Substitutions in a minibinder against a cyanobacterial Nif11 domain-containing protein

Target, a Nif11 domain-containing protein from Cyanophyceae: MTNKNAAQLFKAVQQDQVLKERLKAATDSEAFIRIATLAGYDFTIEELQTELSKMSSEELAAIVNPGVAPRLHIIPR

Starting binder, 69 residues: PSEAEMERAVLRRLRGYTAREVTEQGAFDAFSVLLRASDSPLSPQEVAEEAQMIFRVHARIARRIAAAQ

Predicted structure:
């Protein structure tokens, strides 16, 4: 098992609905990290904070839209 | 709610927390908002902006706590 970071977790939840639902069921940060660890992700909550701070609004919106990062299909041209 | 209103609520709710604990709560709350976006009346972009505000507020509070210690 390789060490996976928080950025990889964000990508995984876009394509793994079971993992997403398990993480949604977490009631606190300890449970959240435990679920991530069982899925093969080894990161600290501080690393999660760092990854969230680096993500653009487009990247964050991709977590809420299943499949892919938001396509700017309605943009001024 | 405004960012200032959220900051006051977080300060009240997390009174006594260490900087690390505030950081943990902020990351958890922000990610939870993102995960629950399908249940929200807000657009994906608005949900992402809400998550960023949650994160920013908690990060600011955590930095203040760390500086005070």
């Amino acid at each position: 098992m390789t060490n996976k970071n928080a950025a990889q977790l964000f990508k995984a939840v876009q394509q793994d609905q079971v993992l997403k639902e398990r993480l949604k069921a977490a009631t606190d940060s300890e449970a959240f990290i435990r679920i991530a660890t069982l899925a093969g992700y080894d990161f600290t909550i501080e690393e999660l904070q760092t990854e969230l701070s680096k993500m653009s609004s487009e990247e964050l919106a991709a977590i809420v839209n299943p499949g892919v990062a938001p396509r700017l299909h309605i943009i001024p041209r | 709610p405004s960012e200032a209103e959220m900051e006051r609520a977080v300060l009240r709710r997390l009174r006594g927390y260490t900087a690390r604990e505030v950081t943990e709560q902020g990351a958890f709350d922000a990610f939870s908002v993102l995960l629950r976006a399908s249940d929200s009346p807000l657009s994906p972009q608005e949900v992402a902006e809400e998550a960023q505000m949650i994160f920013r507020v908690h990060a600011r509070i955590a930095r203040r706590i760390a500086a005070a210690q």

The binder meets a mostly helical site with its second and third helices. Helix 2 lies against target residues including F10, L23, K24, F32 and I45, while helix 3 follows the target from Q49 to N65. The structures and binding effects described here are plausible, but all are computed and none is measured. Each round is compared with the current lead, at first the starting binder, and substitutions always refer to the binder.

Round 1. Do T23L and Q45R favour binding or disfavour it?

Prediction: Neither, it seems. Leucine at 23 rests against target Q49, as threonine does. Arginine at 45 gives up glutamine's hydrogen bond to target S57 and only grazes target A61, suggesting that this bond is dispensable. The current lead is unchanged.

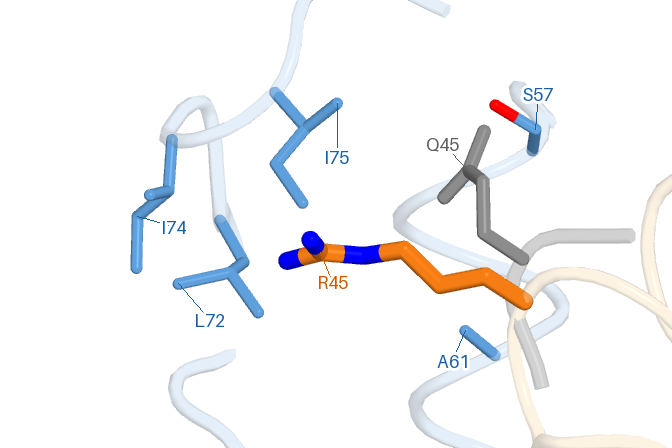
Q45R, with the old side chain in gray, the new one in orange and target residues, including S57 and A61, in blue. Dashes in these pictures mark polar contacts in a single prediction; the text goes by what most predictions agree on, which may be fewer bonds.

Round 2. Would L35G help or hurt the interaction with the target?

Prediction: Hurt. Binder L35 sits against target L23 and K24, and with glycine there the binder cannot be reliably placed. Glycine removes a nonpolar side chain and tends to loosen helices, and either effect could be responsible. Leucine stays.

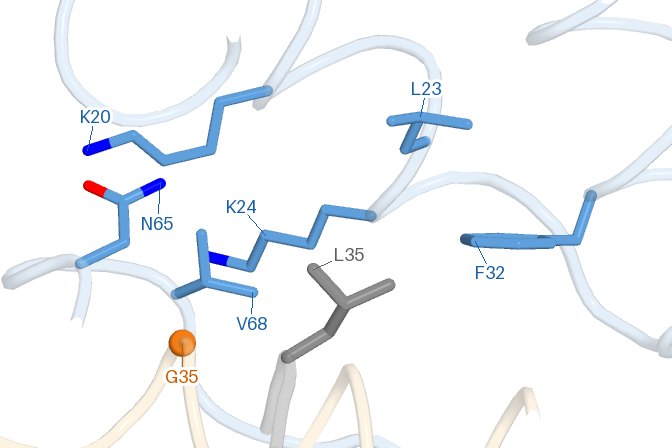
L35G with target K20, L23, K24 and F32.

Round 3. Rate F31Q with P44I: helps, hurts, or neutral?

Prediction: Hurts. In the current lead, F31 meets target F10 and F32, and P44 meets target A61 and N65. The variant yields no trustworthy model of the complex and is dropped. A polar amide probably suits those aromatic rings poorly, though P44I may share the blame.

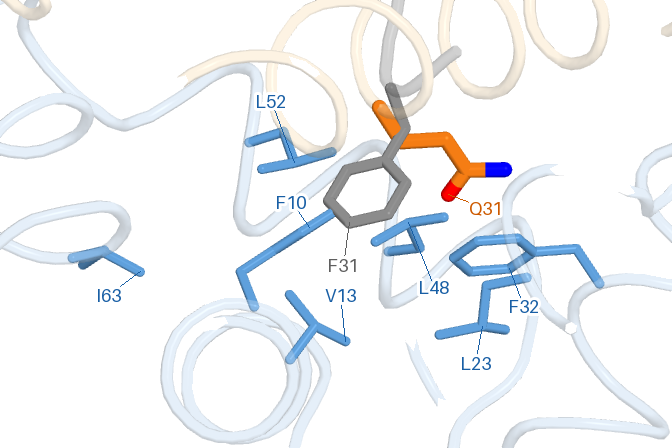
F31Q among target F10, F32, L48 and L52.

Round 4. Does S38E cost us anything in binding to the target?

Prediction: No cost; binding holds. Serine has no lasting contact with the target, while glutamate lands near target E21, another negative charge, without finding a positive partner. Any repulsion appears mild or offset by shifts elsewhere. The current lead stands.

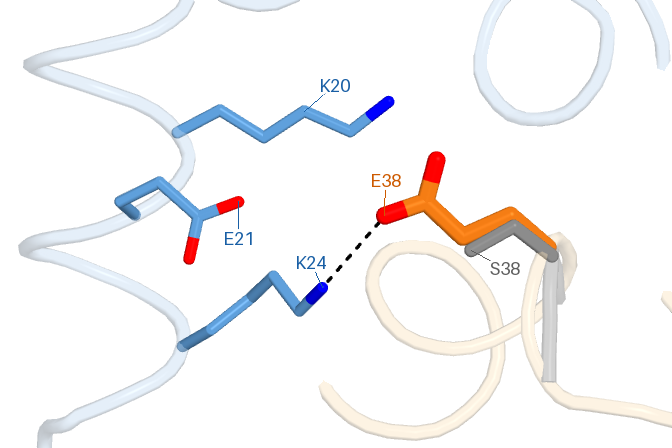
S38E near target K20, E21 and K24.

Round 5. Do F28S and L35W favour binding or disfavour it?

Prediction: They disfavour it. Binder F28 covers the target's A26 to S29 stretch and F32, while binder L35 meets target L23 and K24. No dependable bound arrangement emerges for the pair, which is set aside. Serine may leave a gap, tryptophan may crowd its neighbours, or both.

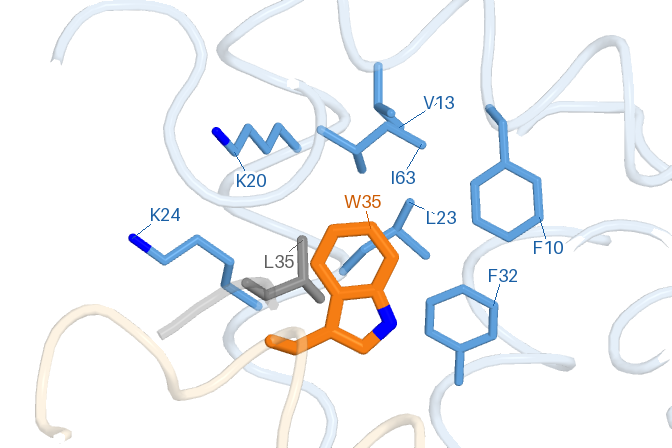
L35W with target V13, K20, L23 and K24.

Round 6. Would E24R and P41E help or hurt the interaction?

Prediction: Neither, really. Binder position 24 leans on target I45 with either charge, so the contact probably uses the side chain's hydrocarbon stem. Position 41, in a binder loop, has no regular target partner before or after. Neither substitution is kept.

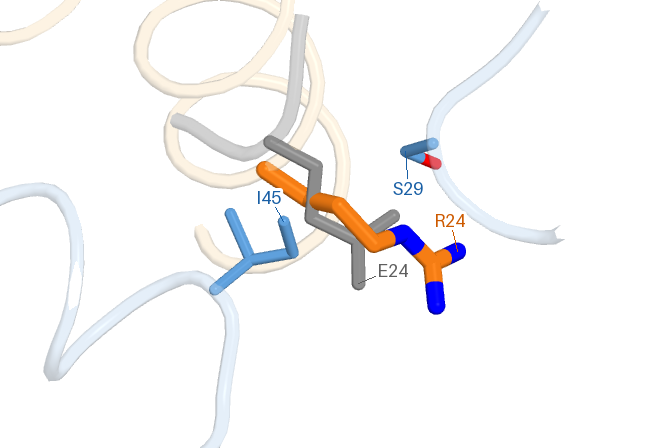
E24R beside target S29 and I45.

Round 7. Rate R36H: helps, hurts, or neutral?

Prediction: Neutral. Arginine hydrogen-bonds to the backbone of target K24, whereas histidine lies against that residue. This looks like an even trade, and the current lead keeps its place.

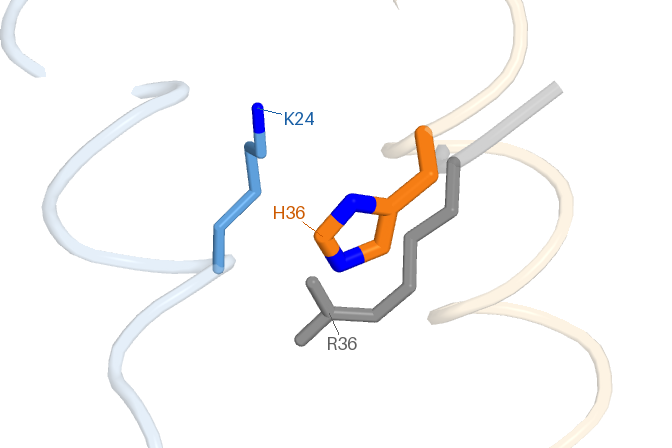
R36H beside target K24.

Round 8. Does E24D cost us anything in binding?

Prediction: No cost; binding holds. The shorter acid still reaches target I45. Together with round 6, this suggests that binder position 24 tolerates changes in both length and charge. E24D is not carried forward.

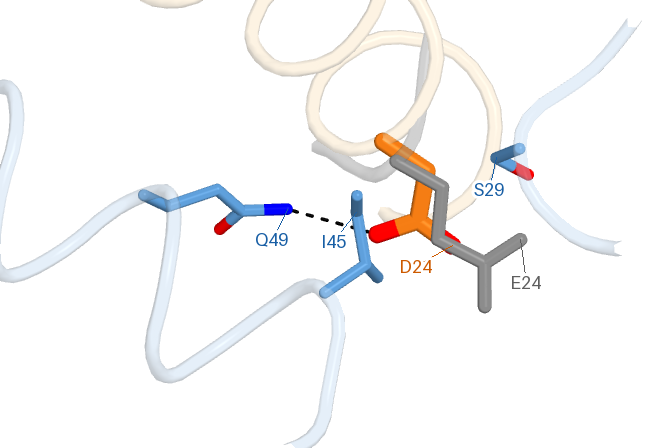
E24D with target S29, I45 and Q49.

Round 9. Do F31M and F55L favour binding or disfavour it?

Prediction: They favour it strongly, and this variant becomes the current lead. Methionine at 31 keeps the contacts with target F10 and F32 and adds target L48 and L52. Its flexible chain may fit this hydrophobic pocket better than a rigid ring. Leucine at 55 retains target L52 but gives up target Q49 and S53. Neither substitution is tried alone, so the credit belongs to the pair.

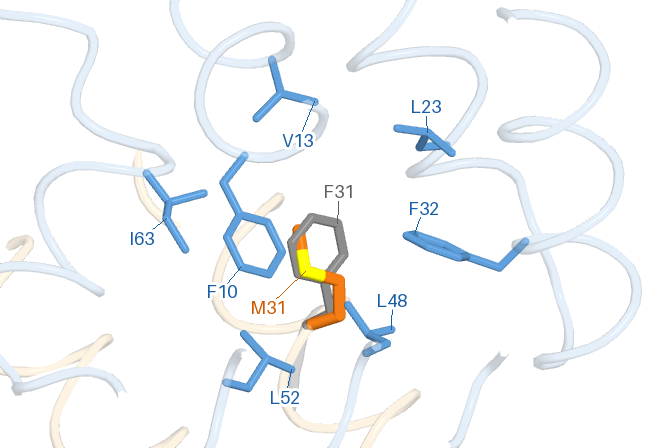
F31M among target F10, F32, L48 and L52.

Round 10. Would T18S help or hurt the interaction?

Prediction: Neither, really. The substitution removes a methyl group from a binder loop, where neither residue consistently engages the target. Threonine stays.

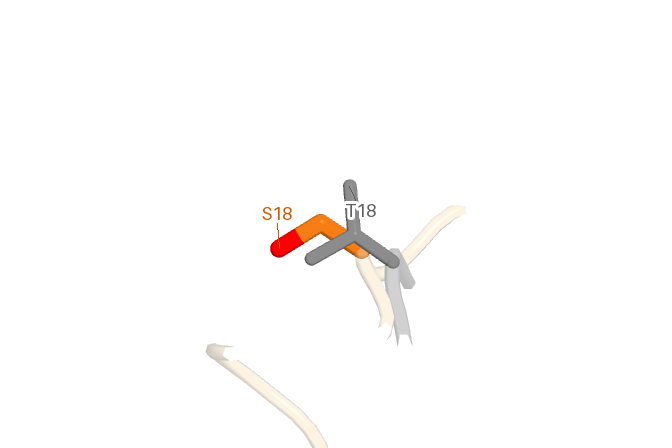
T18S, with no target residue near enough to be drawn.

Round 11. Rate F28V with L35S: helps, hurts, or neutral?

Prediction: Hurts badly. The current lead spreads F28 over target A26 to S29 and F32, and sets L35 against target V13, L23 and K24. The variant has no convincing placement and is dropped. Valine is much smaller than phenylalanine and serine is small and polar, so lost hydrophobic contact is a likely cause.

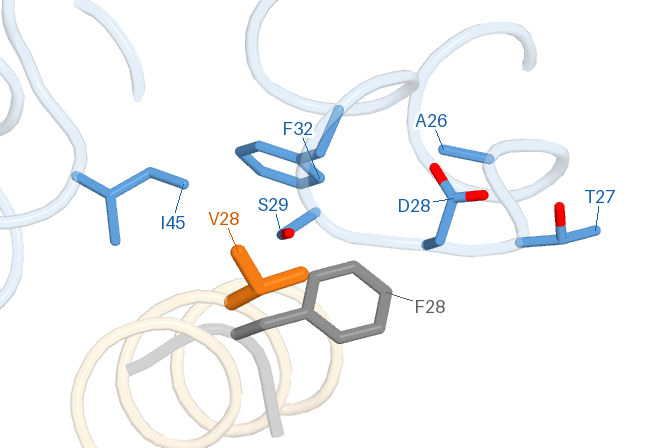
F28V with target A26, T27, D28, S29 and F32.

Round 12. Do R36H and S38E together cost us anything in binding?

Prediction: No, the design gains binding and becomes the current lead. Histidine preserves arginine's contact and backbone hydrogen bond with target K24. Where serine only brushes target K20, glutamate forms salt bridges with target K20 and K24 and a hydrogen bond to target Q17, which plausibly outweigh the nearby target E21. Each substitution is neutral alone in the starting binder, so the predicted gain may depend on their pairing, on the round 9 changes, or on both.

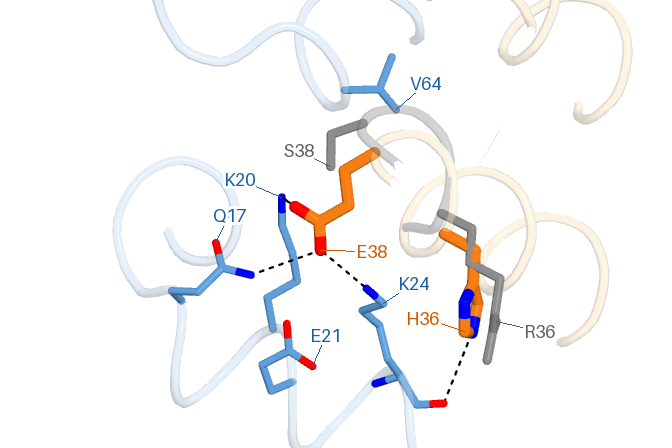
S38E and R36H with target Q17, K20, E21 and K24.

Round 13. Do A27Y and P44W favour binding or disfavour it?

Prediction: They disfavour it strongly. Binder A27 fits against target I45 and Q49, and binder P44 against target A61, V64 and N65. Large rings at these spots may hold the helices off the target, but the modelled complex is too uncertain to show it. Neither is kept.

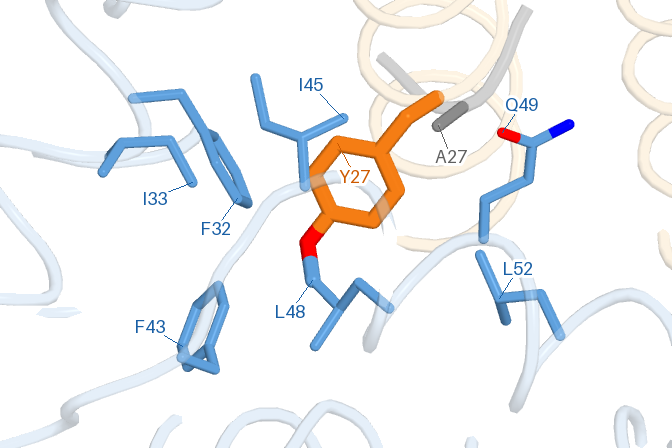
A27Y with target I45, L48, Q49 and L52.

Round 14. Would A37G help or hurt the interaction?

Prediction: Help, and A37G joins the current lead. Alanine rests on target V64, which glycine scarcely reaches. Meanwhile binder L34 moves from target V64 to I63, and binder L35 picks up target K20. Removing the methyl group may let the helix settle differently, though the contacts offer no clear explanation.

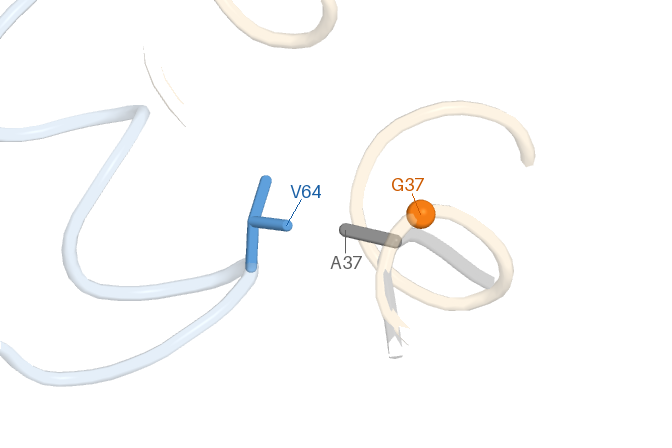
A37G beside target V64.

Round 15. Rate A27Q with E38Y: helps, hurts, or neutral?

Prediction: Hurts badly. Glutamine at 27 hydrogen-bonds to the backbone of target I45 and reaches target L48, Q49 and L52, but binder M31 loses target L48, and binder Q52 loses its hydrogen bond to the backbone of target M55. Tyrosine at 38 lies against target N65, abandoning glutamate's links to target Q17, K20 and K24. Crowding and lost charge pairing may both contribute. The current lead stands.

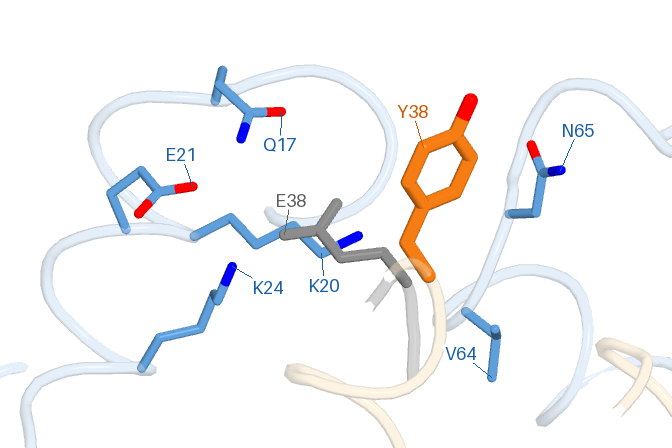
E38Y with target Q17, K20, K24 and N65.

Round 16. Do A27Y and L55V cost us anything in binding?

Prediction: Yes, binding weakens. Tyrosine at 27 keeps target Q49 but trades target I45 for L52 and S53, while the shorter valine at 55 loses its hold on target L52. Binder F28 also comes away from target S29 and F32, suggesting that the added bulk displaces helix 2. The pair is set aside.

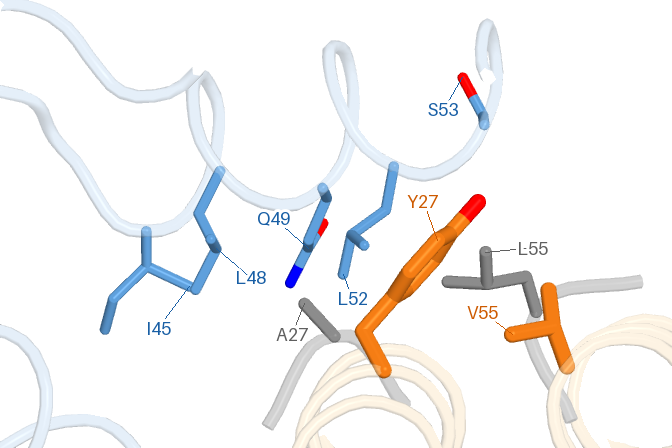
A27Y and L55V with target I45, Q49, L52 and S53.

Round 17. Do M31R and Q52L favour binding or disfavour it?

Prediction: They disfavour it strongly. Arginine still meets target F10 and F32 and hydrogen-bonds to the backbone of target L23, but it loses target L48 and L52 and brings a charge into nonpolar surroundings. Leucine at binder position 52 stays against target S57 and L60 but cannot make glutamine's hydrogen bond to the backbone of target M55. Either change could explain the result, and neither is kept.

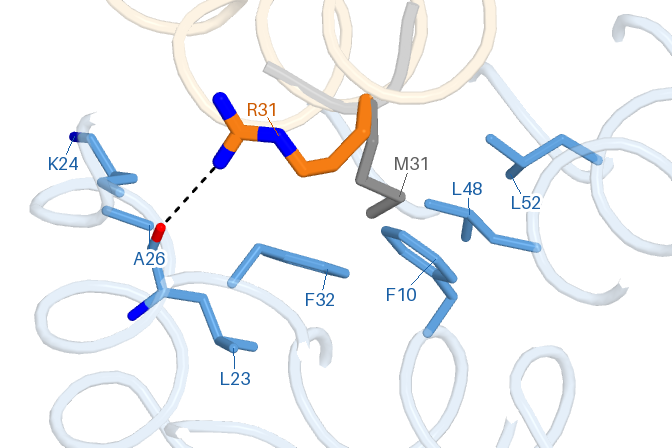
M31R among target F10, L23, F32, L48 and L52.

The best design overall is the one from round 14, carrying F31M, R36H, A37G, S38E and F55L. It is predicted to bind far better than the starting binder, and its interface is modelled with confidence.

Final binder: PSEAEMERAVLRRLRGYTAREVTEQGAFDAMSVLLHGEDSPLSPQEVAEEAQMILRVHARIARRIAAAQ

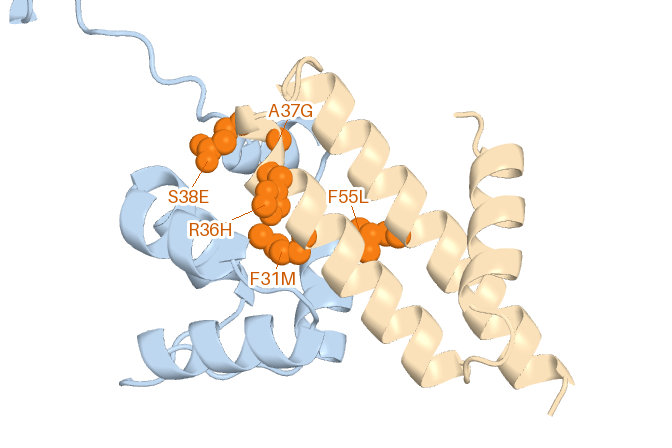
The final complex, with the target in pale blue, the binder in pale orange and side chains that differ from the start as orange spheres.

For this target, the predictions favour a hydrophobic face on binder helix 2: phenylalanine at 28 over the target's A26 to S29 stretch, methionine at 31 between target F10, F32, L48 and L52, and leucine at 35 against target L23. On helix 3 they favour leucine at 55, as the companion of methionine at 31. The best design also keeps proline at 44 and a glutamine at 52 that hydrogen-bonds to the target backbone.

Near the end of helix 2, the predictions favour glutamate at 38 facing target K20 and K24, in combination with histidine at 36, and glycine at 37. Binder positions 18, 23, 24, 41 and 45 appear tolerant of the substitutions tried.

They argue against bulk at binder positions 27 and 44, smaller residues at 28, polar or charged ones at 31, replacing leucine at 35 with glycine, serine or tryptophan, and giving up the polar contacts at 38 and 52. Apart from L35G, these warnings come from paired substitutions, so each is less certain for a single position than for its pair.